Designing an antibody Fv against a Veillonella GIY-YIG domain-containing protein

The starting design is an antibody Fv that sits across strands and helices of a GIY-YIG domain-containing protein from Veillonella.

Target: MSQFYTYMVECADGSLYTGWTVDLKQRVAAHNGEIPGGSKYTRTRRPVSLVWFTAFDRKQDAQSMEYQVKRMPREQKRALVAAFAKANPTLIDDILQGV

Starting design: VH: QVQLVQSGAEVKKPGASVKVSCKAFGYDSLNHRIHWVRQAPGQGLEWVGWIFPVVDFTRYAQKFQGRVTMTRDTSISTAYMELSRLRSDDTAVYYCARGNNYTGGGVFDYWGQGTMVTVSS VL: DIQMTQSPSSVSASVGDRVTIACQASQSINDYLNWYQQRPGKAPQLLIYKASRLASGVPSRFSGSGSGTDFTLTINSLQPEDFATYYCQQYSTTPLTFGGGTKLEIK

HC and LC mark the binder's heavy and light chains, each numbered sequentially; unmarked residues are the target's. HC Arg33 hydrogen-bonds to the strand at Thr54 and Ala55, HC aromatic rings cover Phe56 and Met65, and the LC meets Gln3 and Asp57. All structures and binding effects here come from computation, not measurement. Each trial modifies the parent, the best design so far.

1. What happens with HC R33I, HC F57H and LC N30F, where the arginine bonds to the strand, the phenylalanine covers Phe56, Asp61, Ser64 and Met65, and the asparagine grazes Met1? Predicted binding is much weaker. The isoleucine keeps only Phe56 and the histidine only Met65, so lost hydrogen bonds and packing probably both contribute.

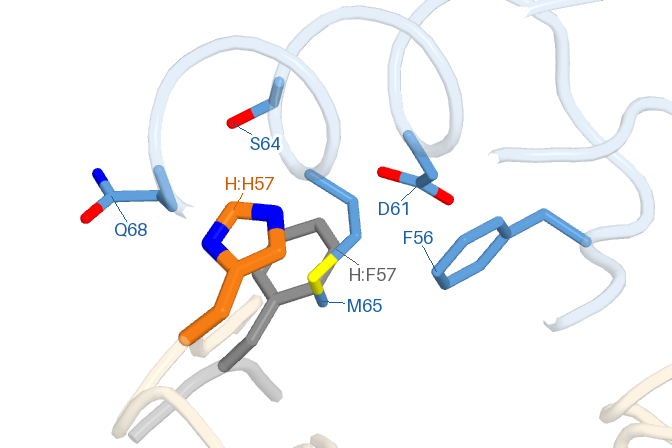
HC F57H near Phe56 and Met65, with the old side chain gray, the new orange and target residues blue. Throughout, dashed lines are the polar contacts of just the one model drawn; the text counts only contacts that most of the models share.

2. HC Asn31 hydrogen-bonds to Trp52 and the Leu80 backbone, while HC Val55 and HC Phe57 share Met65; what do HC N31W, V55L and F57R do? Predicted affinity decreases. Tryptophan and leucine find hydrophobic partners, and arginine pairs with Asp61. These gains may not repay losing the asparagine's bonds and HC Arg33's bond to Thr54.

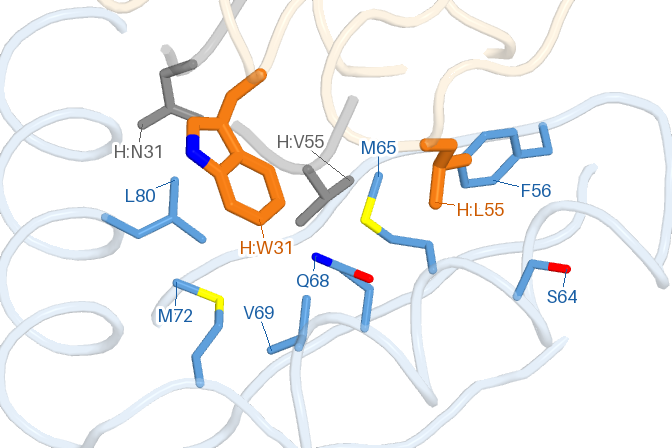
HC N31W and V55L with Phe56, Met65, Met72 and Leu80.

3. How about HC V55S, HC F57W and LC S92K, replacing a valine against Met65, Gln68 and Met72, the ring on Phe56, and a serine skimming Asp57? The modelled interaction gets much weaker. Tryptophan keeps the old ring's partners and lysine adds little, but HC Ser55 hardly reaches the helix, making lost packing there a plausible cause.

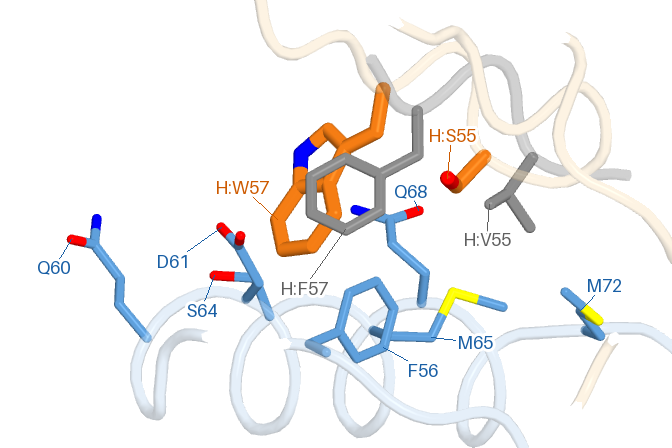
HC F57W and V55S with Phe56, Met65, Gln68 and Met72.

4. HC Tyr102 rests on Phe53 and Leu91; what if HC Y102G removes its side chain? Predicted affinity increases, and this becomes the parent. Glycine only brushes Leu91, but HC Asn101 now hydrogen-bonds to Asn88 and HC Val54 reaches Met72. Shedding the ring may let the loop settle more comfortably.

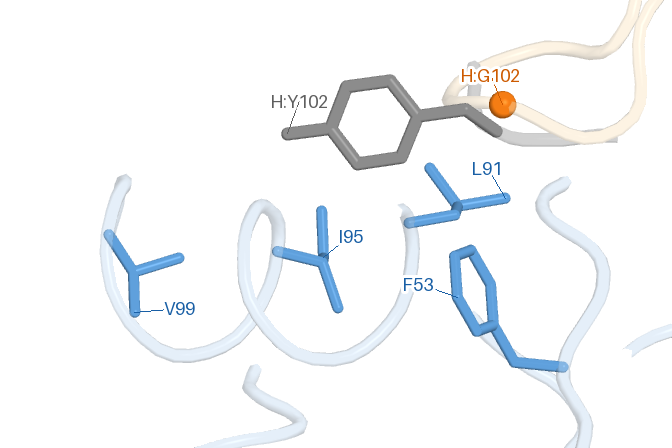
HC Y102G with Phe53, Leu91 and Ile95.

5. What does HC R33I do alone, given the arginine's contacts with Thr54, the Ala55 backbone and Phe56? The variant is far less likely to bind, by the model. Isoleucine finds no lasting partner, and HC Asn101 loses Asn88. The likely trouble is that a short hydrocarbon cannot supply the strand's hydrogen bonds.

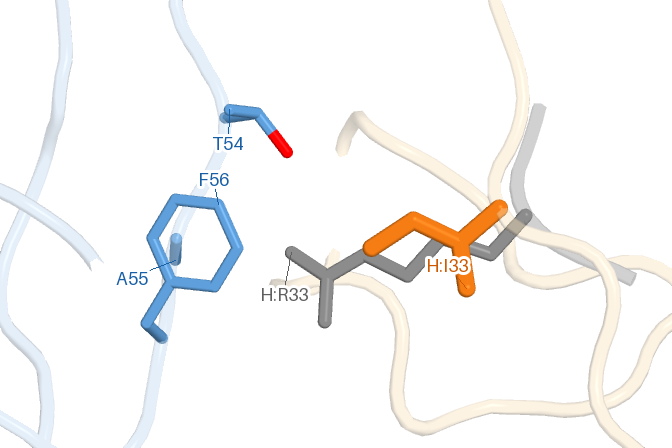
HC R33I with Thr54, Ala55 and Phe56.

6. With HC Val55 on the Met65 helix, HC Asn101 on Phe84 and Asn88, and LC Tyr32 on Gln3, what follows from HC V55Y, HC N101H and LC Y32H? The set is predicted to destabilize the complex. The new tyrosine bonds to Ser64 but leaves Met72, and HC His101 gives up Asn88. Either loss could matter, while the Gln3 contact survives.

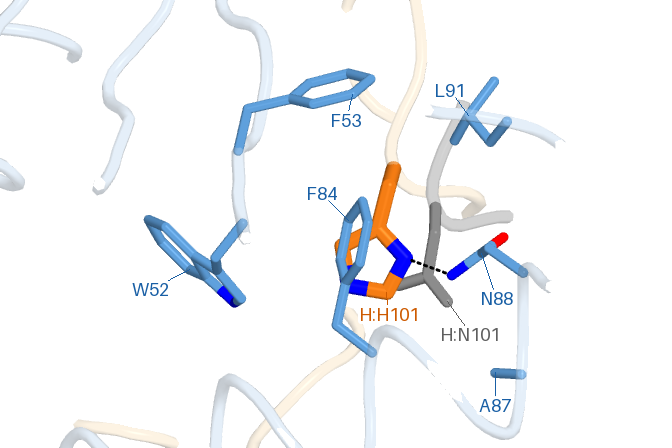
HC N101H with Phe84 and Asn88.

7. Suppose HC F57Q replaces the ring on Phe56 and Met65, while HC G105P, LC Y91W and LC S92Y alter positions with little or no contact: what then? Predicted binding is stronger, and all four carry forward. Glutamine hydrogen-bonds to Ser64, Gln68 and the backbones of Asp61 and Met65. Proline lies against Met1 and Ala55, both LC residues form backbone bonds with Met1, and HC Asn101 shifts to Phe53 and Thr54. An amide suited to the helix and a hold on the target's N-terminus may share the credit.

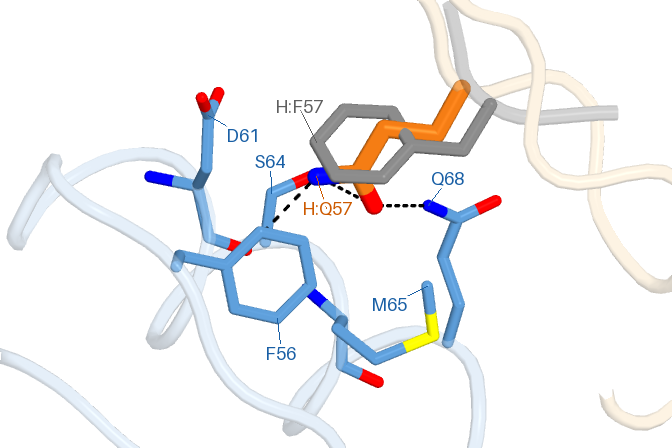
HC F57Q with Asp61, Ser64, Met65 and Gln68.

8. HC Asn101 now bonds to that strand, whereas HC Thr103 and LC Ala55 lack steady partners; how do HC N101L, HC T103D and LC A55Q fare? The modelled interaction gets stronger, giving a new parent. Leucine nestles among Phe84, Ala87 and Leu91, aspartate only skims the target, and glutamine stays clear. Covering that hydrophobic patch is the likeliest explanation, though it is not tested alone.

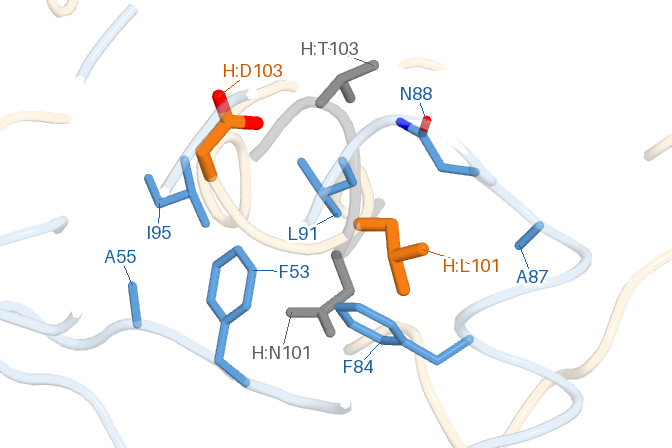
HC N101L and T103D with Phe53, Phe84, Ala87 and Leu91.

9. What of HC S29T, LC Y32R and LC T93I, where the serine is unengaged, the tyrosine touches Ser2 and the threonine bonds to Asp57? Predicted affinity is essentially unchanged, so the parent stays. Arginine hydrogen-bonds to Ser2 and isoleucine leans on Asp57, exchanges that perhaps cancel.

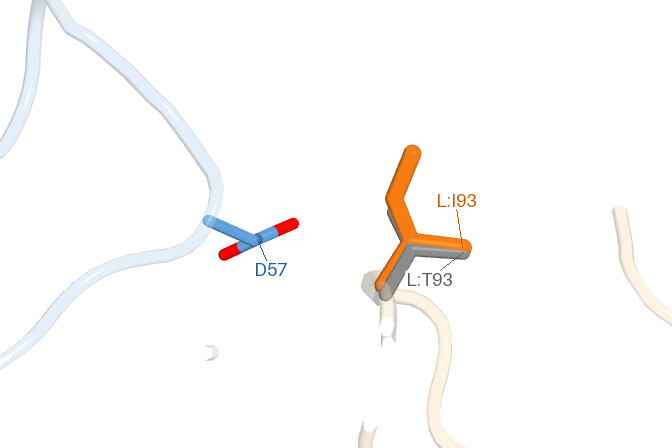
LC T93I beside Asp57.

10. HC Trp50 lies on Phe56, LC Tyr32 on Ser2, and the LC Tyr92 backbone holds Met1 and Gln3; what comes of HC W50R, LC Y32L and LC Y92L? Binding becomes far less likely, by the model. No reliable placement emerges, so contacts cannot explain the result, though these rings may help shape the binding surface.

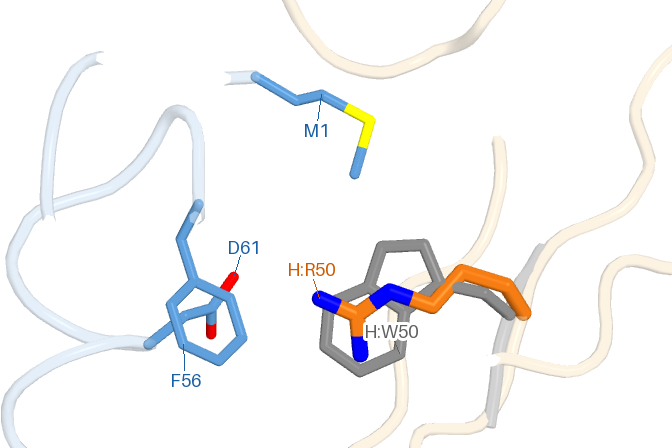
HC W50R, overlaid on the parent's pose, with Met1, Phe56 and Asp61.

11. HC Arg59 pairs with Asp61 but sits near the positive Arg58. What if HC R59E reverses its charge, alongside HC D28Y at the Ala83 contact, HC G102T near Leu91 and LC T93Y at the Asp57 bond? Predicted affinity decreases sharply. Glutamate forms a salt bridge with Arg58 but faces Asp57 and Asp61. That repulsion may outweigh gains such as HC Tyr28's wider packing and HC Thr102's bond to Asn88.

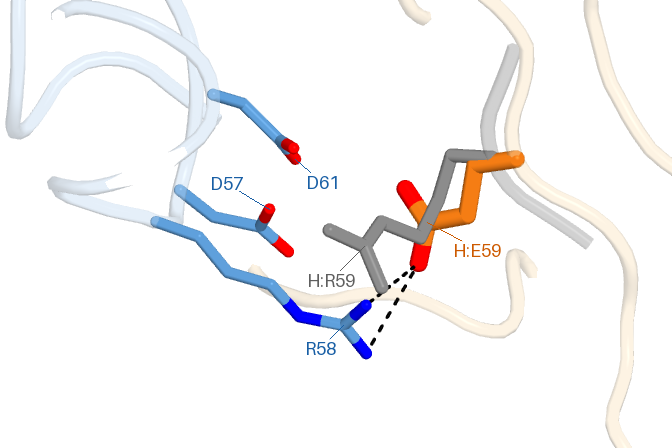
HC R59E with Asp57, Arg58 and Asp61.

12. What about HC N31D, HC G102K and LC T94S, where the asparagine bonds to Trp52 and Leu80, the glycine grazes Phe53, and the threonine bonds to Asp57 and Arg58? Predicted binding is far weaker. Without a trustworthy pose there are no new contacts to read, and crowding by the lysine is only a guess.

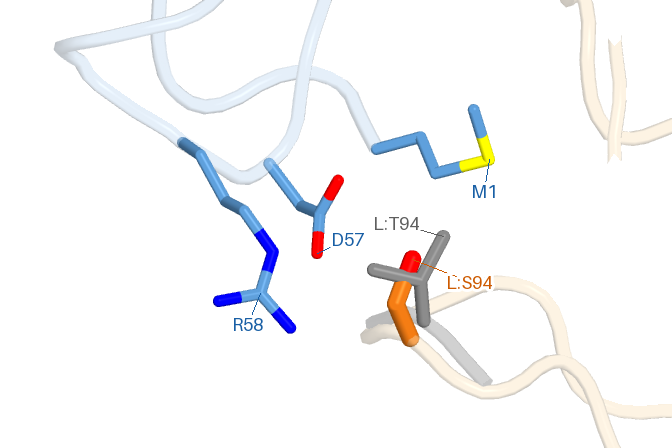
LC T94S, overlaid on the parent's pose, with Met1, Asp57 and Arg58.

13. And if LC T94A replaces that threonine, while HC D103L and G106K change residues in glancing contact? The combination is predicted to destabilize the complex greatly. Lysine gains a salt bridge to Asp57, but alanine scarcely meets that residue, leucine finds no partner, and HC Gln57 loses bonds to Met65 and Gln68. The missing threonine hydroxyl is a reasonable suspect.

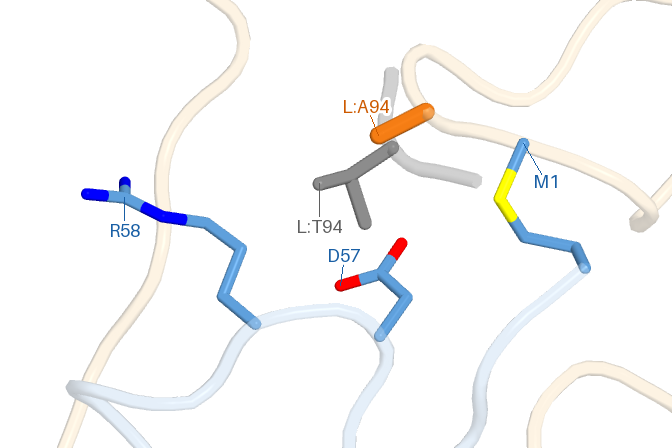
LC T94A with Met1, Asp57 and Arg58.

14. HC Asn31 touches Phe84 besides bonding to Trp52 and Leu80; what does HC N31F do? The modelled interaction holds about level, and the parent is kept. The ring settles against Ala79, Leu80 and Ala83, suggesting that hydrophobic packing can stand in for hydrogen bonds here.

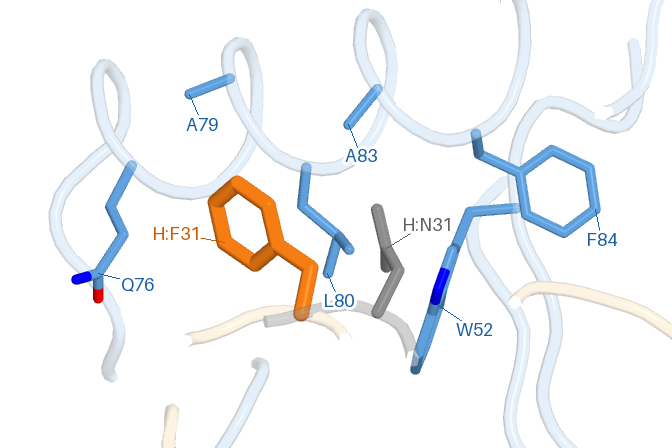
HC N31F with Trp52, Ala79, Leu80 and Ala83.

15. HC Arg33 holds the strand, HC Phe52 covers Thr54 and Met65, and LC Thr93 and LC Thr94 bond to Asp57; where do HC R33K, HC F52I, LC T93I and LC T94N lead? Predicted affinity decreases steeply. Lysine keeps the Ala55 bond, but both HC positions lose Thr54. LC Ile93 disengages, and LC Asn94 retains only Asp57. These losses probably add up.

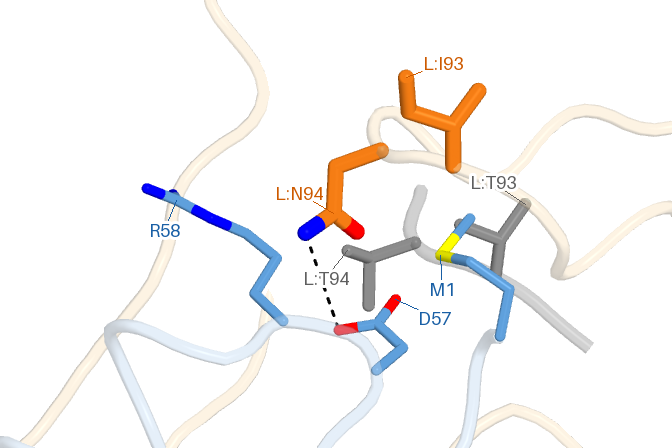
LC T94N and T93I with Met1, Asp57 and Arg58.

The best design comes from trial 8, with predicted binding much stronger than at the start. It carries HC F57Q, N101L, Y102G, T103D and G105P, plus LC A55Q, Y91W and S92Y.

Final design: VH: QVQLVQSGAEVKKPGASVKVSCKAFGYDSLNHRIHWVRQAPGQGLEWVGWIFPVVDQTRYAQKFQGRVTMTRDTSISTAYMELSRLRSDDTAVYYCARGNLGDGPGVFDYWGQGTMVTVSS VL: DIQMTQSPSSVSASVGDRVTIACQASQSINDYLNWYQQRPGKAPQLLIYKASRLQSGVPSRFSGSGSGTDFTLTINSLQPEDFATYYCQQWYTTPLTFGGGTKLEIK

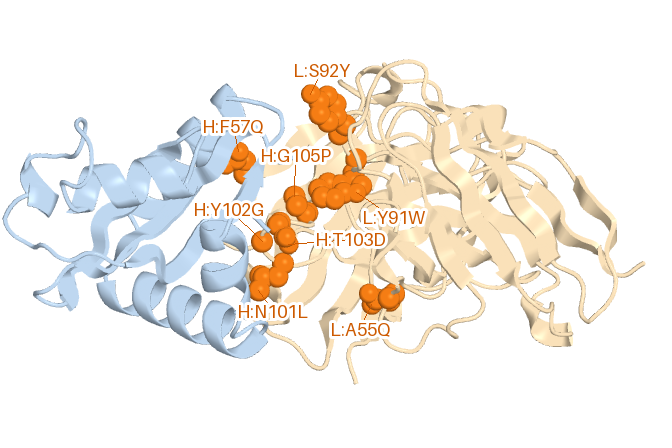
The final complex, target pale blue and binder pale orange, with side chains that differ from the start as orange spheres.

What, then, does this target want? The predictions most clearly favor arginine at HC 33, bonding to Thr54 and Ala55, and glycine over tyrosine at HC 102. On the less certain evidence of grouped replacements, they favor glutamine at HC 57 and valine at HC 55 along the Met65 helix, leucine at HC 101 on the Phe84 patch, and threonine at LC 94 beside Asp57. They also favor HC Pro105, LC Trp91 and LC Tyr92 around Met1, and keeping the rings at HC 50 and 52.

HC 31 accepts either asparagine or phenylalanine. The predictions argue against a short hydrophobic residue at HC 33 and, more tentatively, against an acid at HC 59 or replacing LC Thr94.